# Fitting a helical minibinder to a tRNA methyltransferase

The site on tRNA (guanine-N(7)-)-methyltransferase from a Paracoccaceae bacterium posed a mixed chemical problem. Tryptophans and aliphatic side chains lay among charged residues and exposed backbone, so a binder had to cover greasy surface without stranding polar groups away from water.

Target sequence: MFLEKKLNNSWRNNYGRRKGKALRGAQKTYMASLQKYQPVGIELAENPSRKKINLFTNSNPVWLEIGFGSGEHLFHQAIENPEINIVGCEPYINGVATLLGKLQKNNLKNVLIYPGDVRDLMDVLPNSIFEKVFLLYPDPWPKTKHHKRRFVSPEFLDPLIPLIKENGNIHIATDIGDYVRQALLNLISYETLDWVADSPNDWREPWKGWWSTRYEQKAIAAGRRSYYLIFQKKC

Starting minibinder, 85 residues: MEVSFREVLKEILKIAKEFYDEFDEINFEDFSEEDIEKFLERMREKLESHKSKYKSLISEDKRDKVDAVVELLFDNFVNEVKRKR

This is the structural model for those sequences.
């Protein structure tokens, strides 16, 4: 099942190919570079035995961004943190193409891109790989019957938590209040996770290194406040 | 005698969910500013009551997190009310 993008997107992401739609112009050119950034062995057809893969050949810390959109945050982090490896997952092909354009223009070599469902990626990764995980403005799924589709559900969290290093962090940003409540409920149910907060500023203000995205700017323009949650994995 | 921090936190979050569910059923065209204030006061009172009941029974190093949860949930709910207006 594909996650549906809510913002200004005129098409839905699917696990399969987009039917009847094609990338245009510069996006086609940028997509030709995807093979440079996409790890092999994530798709079931490529790796039916689900053998674990190695993402990076160096020992630098690894960060994950789930649903990077057009890559504004991921790109900023890659530029500001050249000694950090970053892998991003995004099923929306136009967002992938936009990020590829930024990577090529800036000759960035610390980024990998998977243009699909993060669950397929997590399937083939070793435990304790991630120092940080970013989940920024995820699809809100406002109807109660759809709350299990949210990334802060056990279906996503159960395979994710083992992949996080001891003392590694999950960073969640959202402007949807019920999403915040569910995130707290579900993430604190894991004995190995702690919500990093002692005062209101710890969720009212963004964490160090934050970069405002188009999604956050839309929330601010609409008079909505964003919440910035950090959860840390303990031993 | 200490009480489990995680159990107290789960109860507080469950209370907040009850208010979210009630809030989702409100027809805002029929809901006055006074009705909104009373709703928010009732939510705050219930959250603070649970916090007060258990806070001193939780290990000292976790008490600030109970405070933070209650403040976050109330901030969150006030923001949701403003968003619907």
């Amino acid at each position: 099942m594909f996650l549906e993008k809510k913002l200004n997107n005129s098409w839905r992401n699917n696990y399969g190919r987009r039917k009847g739609k094609a990338l245009r112009g510069a996006q086609k050119t940028y997509m030709a570079s995807l093979q440079k950034y996409q790890p092999v062995g994530i798709e079931l057809a490529e790796n039916p035995s689900r053998k674990k893969i190695n993402l990076f050949t160096n020992s630098n810390p690894v960060w994950l961004e789930i649903g990077f959109g057009s890559g504004e945050h991921l790109f900023h982090q890659a530029i500001e943190n050249p000694e950090i490896n970053i892998v991003g997952c995004e099923p929306y092909i136009n967002g992938v193409a936009t990020l590829l354009g930024k990577l090529q223009k800036n000759n960035l070599k610390n980024v990998l891109i998977y243009p699909g469902d993060v669950r397929d990626l997590m399937d083939v990764l070793p435990n304790s790989i991630f120092e940080k995980v970013f989940l920024l403005y995820p699809d809100p799924w406002p109807k109660t019957k759809h709350h299990k589709r949210r990334f802060v559900s056990p279906e996503f969290l159960d395979p994710l938590i083992p992949l996080i290093k001891e003392n590694g962090n999950i960073h969640i940003a959202t402007d949807i209040g019920d999403y915040v409540r569910q995130a707290l409920l579900n993430l604190i149910s894991y004995e190995t996770l702690d919500w990093v907060a002692d005062s209101p500023n710890d969720w009212r203000e963004p964490w160090k290194g934050w970069w405002s995205t188009r999604y956050e700017q839309k929330a601010i323009a609409a008079g909505r406040r964003s919440y910035y949650l950090i959860f840390q994995k303990k031993c | 005698m200490e009480v489990s921090f995680r159990e107290v936190l789960k109860e507080i979050l469950k209370i907040a969910k009850e208010f979210y569910d009630e809030f989702d059923e409100i027809n805002f065209e029929d809901f006055s500013e006074e009705d909104i204030e009373k709703f928010l006061e009732r939510m705050r009172e219930k959250l603070e009551s649970h916090k007060s009941k258990y806070k001193s029974l939780i290990s000292e190093d976790k008490r600030d997190k109970v405070d933070a949860v209650v403040e976050l949930l109330f901030d969150n709910f006030v923001n949701e009310v403003k968003r619907k207006r």

Every structure here, and every gain, loss or tie in binding, was computed rather than measured.

At the start, the binder's first helix laid Leu9 and Leu13 against the target's Leu184, Leu185 and Ile188, while its third helix covered Trp195 and Trp203. Below, residues numbered up to 85 belong to the binder and higher numbers to the target. Each mutant was built from and compared with the baseline, the best design up to that point.

## R6L/L73K/N79E

On this prediction, R6L/L73K/N79E would make binding far weaker. Arg6 had hydrogen-bonded to the Ile188 backbone, Leu73 had rested against Arg181, and Asn79 against Arg225. The mutant could not be placed reliably on the target. A lysine beside Arg181 may have been repelled, but no single substitution could be blamed.

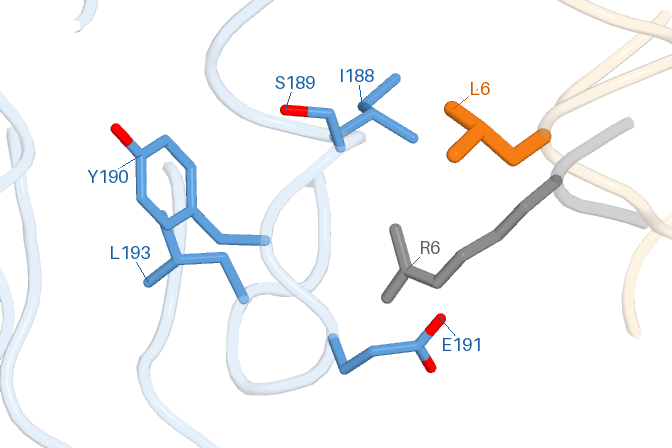
R6L near Ile188 and Glu191, with the old side chain in gray, the new one in orange and target residues in blue. Throughout, dashed lines are the polar contacts of just the one model drawn; a bond that most other predictions lack is treated as absent in the text.

## A68K/L72Y/D75W

Built from the same baseline, A68K/L72Y/D75W was predicted to be much the weaker binder. Ala68 and Leu72 had covered both tryptophans, and Asp75 had formed a salt bridge with Arg204. No dependable binding arrangement emerged. Enlarging three side chains on one helical face plausibly crowded the interface.

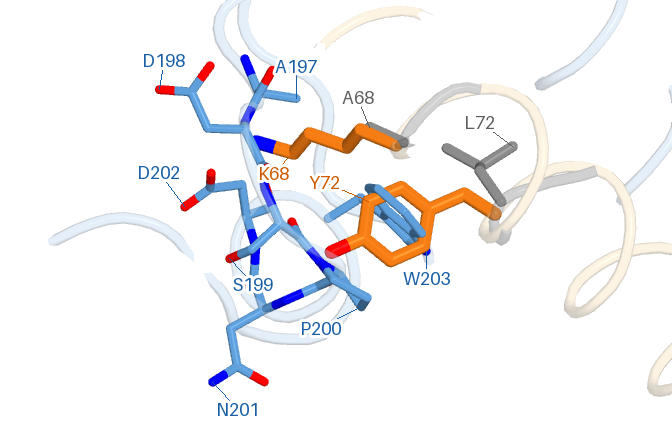
L72Y and A68K, laid onto the earlier design's pose, beside target residues Ala197 through Trp203.

## L9M/L13V/L72M

The computed verdict on L9M/L13V/L72M was affinity-reducing. Both methionines kept their leucines' partners, while Val13 retained Leu185 but exchanged Leu184 for Arg181. Valine's shorter reach or the cost of immobilizing flexible methionines could explain the loss.

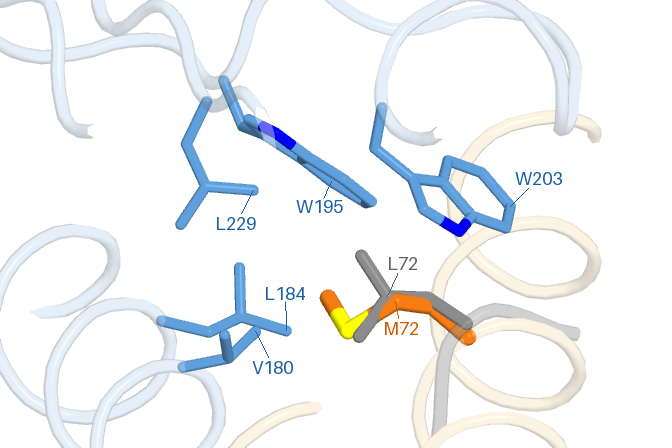
L72M among target residues Val180, Leu184, Trp195 and Trp203.

## K62F

K62F amounted to a neutral substitution for predicted binding, and the baseline stood. Neither lysine nor phenylalanine at this binder loop position touched the target consistently, so the new ring apparently found nothing to cover.

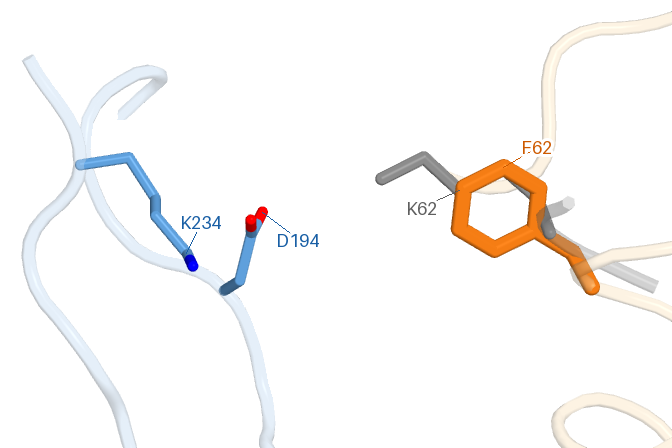
K62F with target residues Asp194 and Lys234.

## R6N/D75A/E80D

R6N/D75A/E80D was expected to bind less strongly. The binder shifted, and Asn6 only grazed Asp194 and Trp195 instead of bonding to Ile188. Ala75 lost the Arg204 salt bridge. Glu80 had hydrogen-bonded to the Gly177 backbone, whereas the shorter Asp80 sat against Asp178, probably an unfavorable meeting of negative charges.

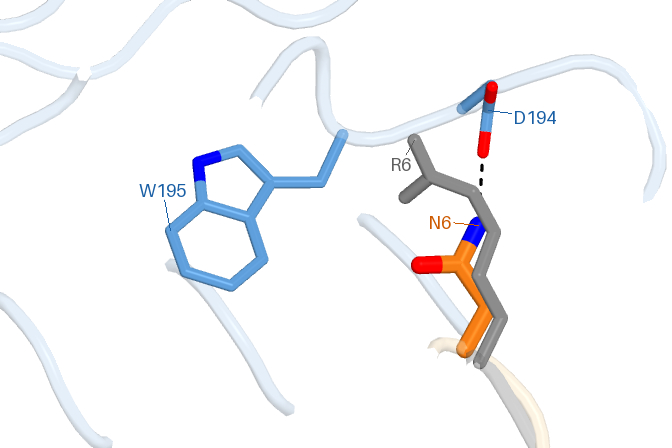
R6N near target Asp194 and Trp195, with the old binder laid onto the new pose.

## E71N/L73I/E80Q

Under E71N/L73I/E80Q, modelled affinity moved downward. Position 71 let go of Trp203, and position 73 of Arg181. Gln80 still lay against Gly177 but lacked the backbone hydrogen bond, and Leu72 lost Leu184. Several small losses along the third helix may have added up.

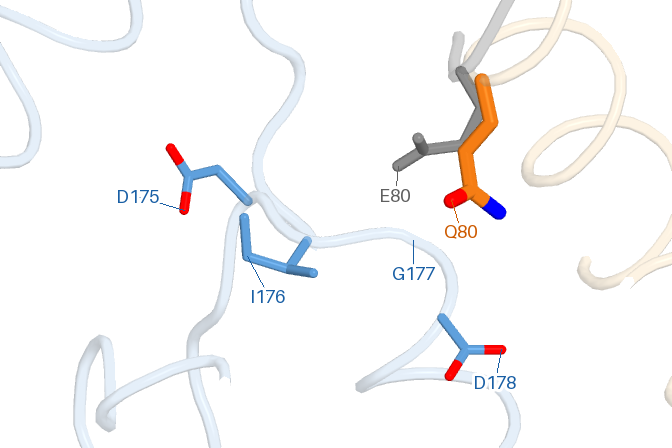
E80Q beside target residues Asp175 through Asp178.

## K65Q

By this prediction, K65Q would leave binding about the same, and it was not kept. Glutamine reproduced lysine's hydrogen bonds to the backbone of Trp195 and Ala197. This suggested that donating hydrogen bonds mattered more here than carrying a charge.

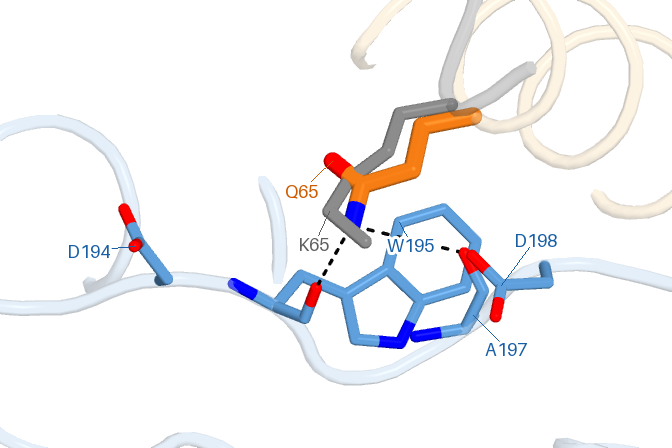
K65Q near target Trp195 and Ala197.

## V69W

Made from the baseline, V69W was computed to be neither stronger nor weaker, so valine stayed. Val69 had touched only Trp195, while tryptophan also reached Leu184 and Ile188. Elsewhere, some contacts formed and others broke, including that of Leu73 with Arg181. Wider hydrophobic coverage thus brought no evident net benefit.

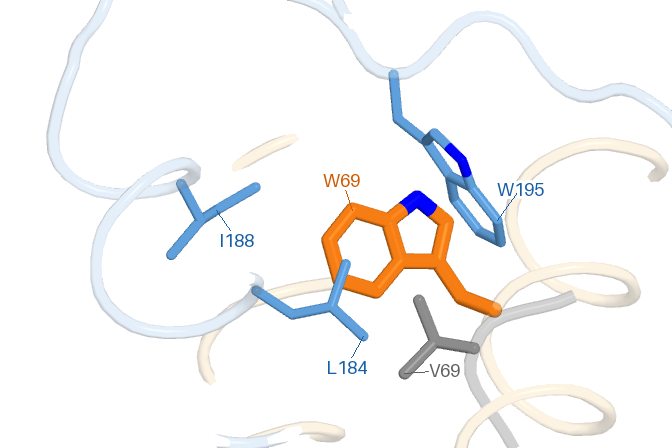
V69W with target Leu184, Ile188 and Trp195.

## R6N

The prediction for R6N alone was affinity-neutral, and arginine was retained. Asparagine preserved the hydrogen bond to the Ile188 backbone and leaned on Ile188 in place of Glu191. The earlier loss with R6N/D75A/E80D therefore probably came from the other substitutions or from the combination.

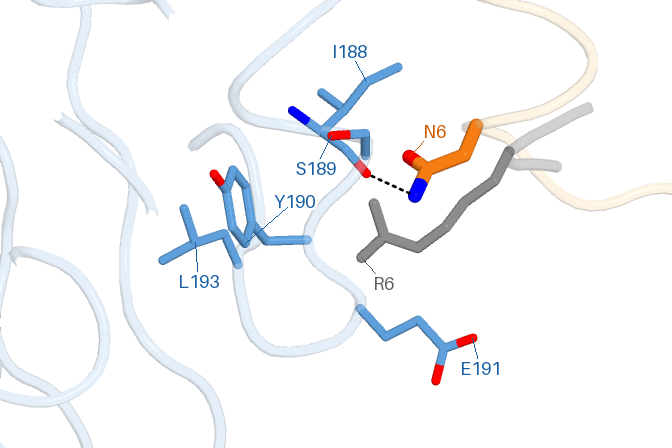
R6N near target Ile188, Ser189 and Glu191.

## S56K

S56K was a large upgrade to predicted binding and became the baseline. Neither serine nor lysine at this second-helix position made steady contact with the target. Elsewhere, Phe5 gained Trp195, Arg6 settled against Ile188 and Leu9 reached Leu184, while Asp75 lost its salt bridge to Arg204. Closer seating of the first helix may have helped, but the contacts did not explain how Lys56 would cause it.

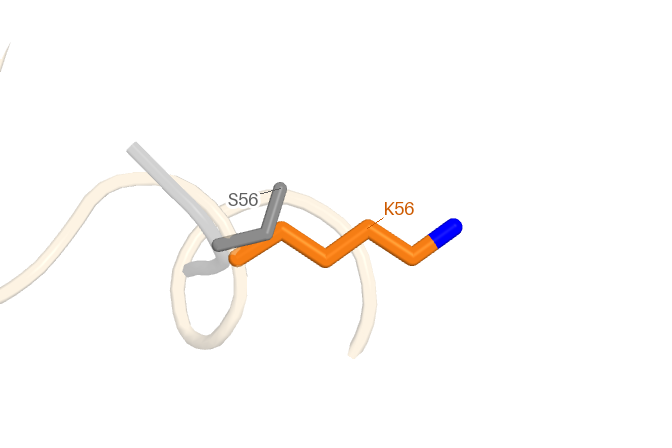
S56K, with no target residue close enough to be drawn.

## A68D/D75E/N76V

A68D/D75E/N76V was expected to bind less strongly than the new baseline. Asp68 lacked alanine's backbone hydrogen bond with Trp203. In this baseline Asp75 had paired with Arg225 and hydrogen-bonded to Tyr227, but Glu75 turned to Arg204. Val76 added contact with Val180 while giving up asparagine's hydrogen bonds to Gly177, Arg181 and Tyr227. Any of these polar losses could have contributed.

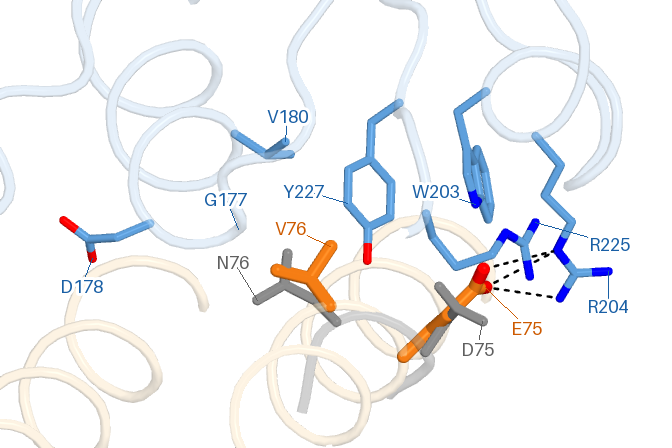
N76V and D75E with target Gly177, Val180, Arg204, Arg225 and Tyr227.

## D75E

With D75E alone, computed affinity fell sharply. Glutamate formed salt bridges with both Arg204 and Arg225 and hydrogen-bonded to Trp203, yet it lost aspartate's bond to Tyr227 and its snug contact with Trp203. The backbone bond from Ala68 to Trp203 also disappeared. With charge unchanged, the extra methylene probably disturbed a fit that another salt bridge could not replace. The milder loss in the preceding triple mutant suggested that its other substitutions partly cushioned this one.

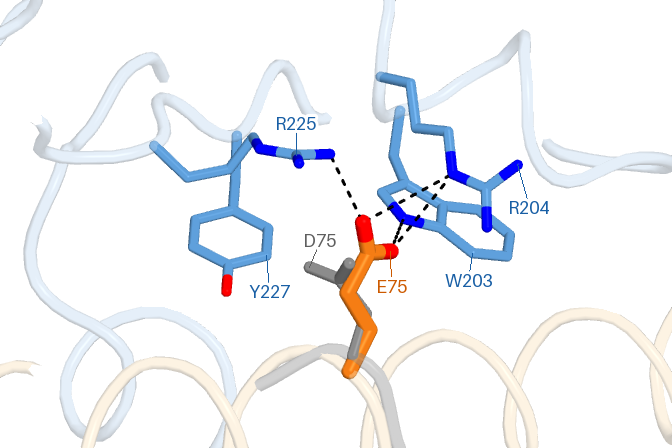
D75E among target Trp203, Arg204, Arg225 and Tyr227.

## K17T/K51R

As modelled, K17T/K51R would make binding stronger, and both substitutions joined S56K in the baseline. Lys17 had no steady partner by this stage, whereas Thr17 hydrogen-bonded to Arg181. Position 51, on the second helix, stayed out of contact. A neutral hydroxyl should suit a neighboring arginine better than a positive charge, although the substitutions were not tested separately.

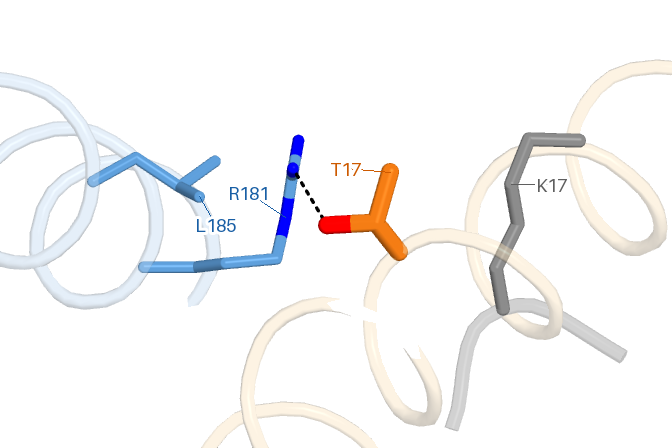
K17T beside target Arg181 and Leu185.

## A68L

Built on that updated baseline, A68L was predicted to be by far the weaker binder. Alanine had nestled against Ser199 and Pro200, with a backbone hydrogen bond to Trp203. Leucine touched Trp195, Ala197, Asp198, Ser199 and Trp203, but lost Pro200 and that bond. Phe5 and Leu9 also came away from Trp195, as though the larger side chain had propped the surfaces apart.

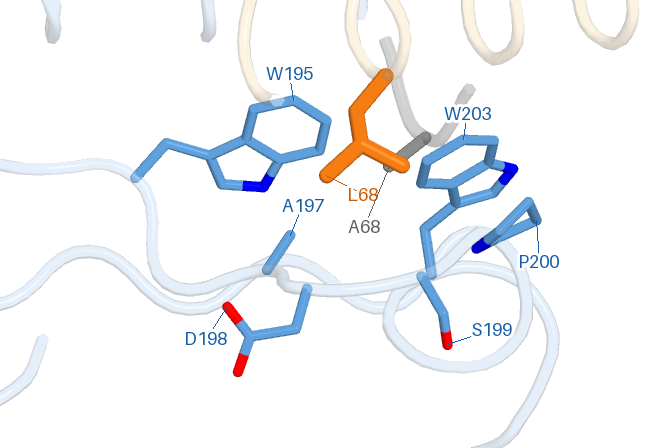
A68L with target Trp195, Ser199, Pro200 and Trp203.

## L9F/S59P/D75E

The computed effect of L9F/S59P/D75E was strongly affinity-reducing. Phe9 kept Ile188 and Trp195 and added Leu184, while loop position 59 had no steady partner before or after. Glu75 again bridged both arginines and abandoned Tyr227. Its earlier result made D75E the likeliest cause, without clearing the other two.

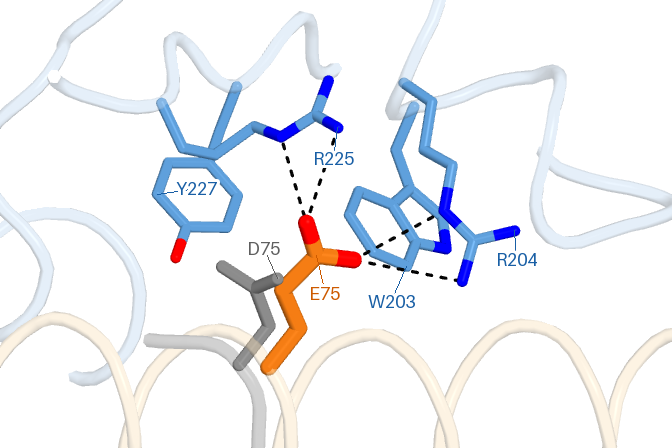
D75E in the triple mutant, with target Trp203, Arg204, Arg225 and Tyr227.

## V69A/L72I/N76T

V69A/L72I/N76T counted as an upgrade to modelled binding, and all three were carried forward. Ala69 only brushed Trp195, which valine had contacted more fully. Ile72 kept leucine's partners, Val180, Trp195, Trp203 and Tyr227. Thr76 held Gly177 and Tyr227 and added Val180, though a backbone hydrogen bond to Tyr227 was lost. Nearby, Glu80 gained hydrogen bonds to the backbone of Gly177 and Asp178. Together, the more compact side chains may have let the third helix sit closer.

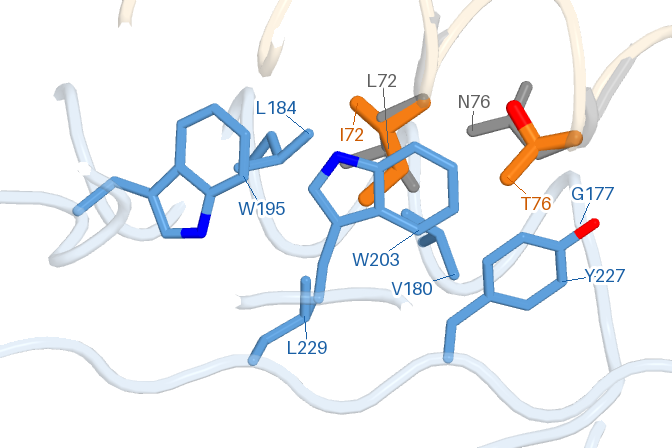
L72I and N76T with target Gly177, Val180, Trp195, Trp203 and Tyr227.

## N79L

N79L was expected to bind about as strongly as the baseline and was not adopted. Both asparagine and leucine lay against Tyr227, and Glu71 gained contact with Trp203. This position seemed to accept either a polar or a nonpolar side chain of similar size.

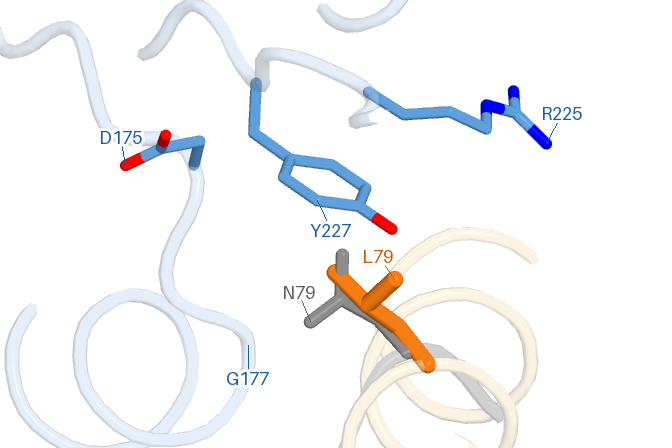
N79L near target Arg225 and Tyr227.

## The design with K17T/K51R/S56K/V69A/L72I/N76T

The best design overall carried these six substitutions. It was predicted to bind far more strongly than the start, through a confidently modelled interface.

Final sequence: MEVSFREVLKEILKIATEFYDEFDEINFEDFSEEDIEKFLERMREKLESHRSKYKKLISEDKRDKVDAAVEILFDTFVNEVKRKR

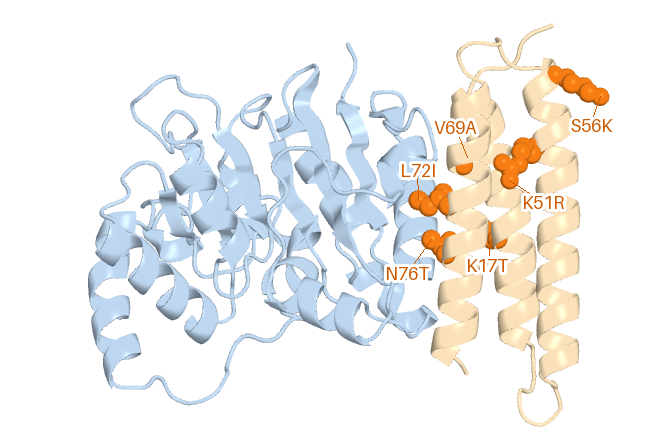
The whole final complex, with the target in pale blue, the binder in pale orange and side chains that differ from the start as orange spheres.

## What this target wanted from a binder

The predictions favored a hydrophobic center of moderately sized side chains. Binder Phe5, Leu9 and Leu13 together covered Trp195 and the patch of Leu184, Leu185 and Ile188. Ile72 sat among Val180, Trp195, Trp203 and Tyr227, with Thr76 alongside, although these two were favored only as a set with Ala69. Position 68 did best as alanine, close against the loop bearing Ser199 and Pro200.

Around that center, the predictions favored polar groups with suitable reach. The clearest case was Asp75, which engaged both Arg225 and Tyr227. Combined substitutions also supported Glu80 at the Gly177 and Asp178 backbone, and Thr17 beside Arg181. Positions 6 and 65 tolerated neutral hydrogen-bond donors in the starting design, while Lys56 was strongly favored despite having no steady target contact.

The changes to avoid, on these predictions, were added bulk at position 68, glutamate at position 75 and, less certainly, replacement of Glu80. Extra contacts were no reason to accept a substitution when they displaced the existing fit around Trp203 and Tyr227.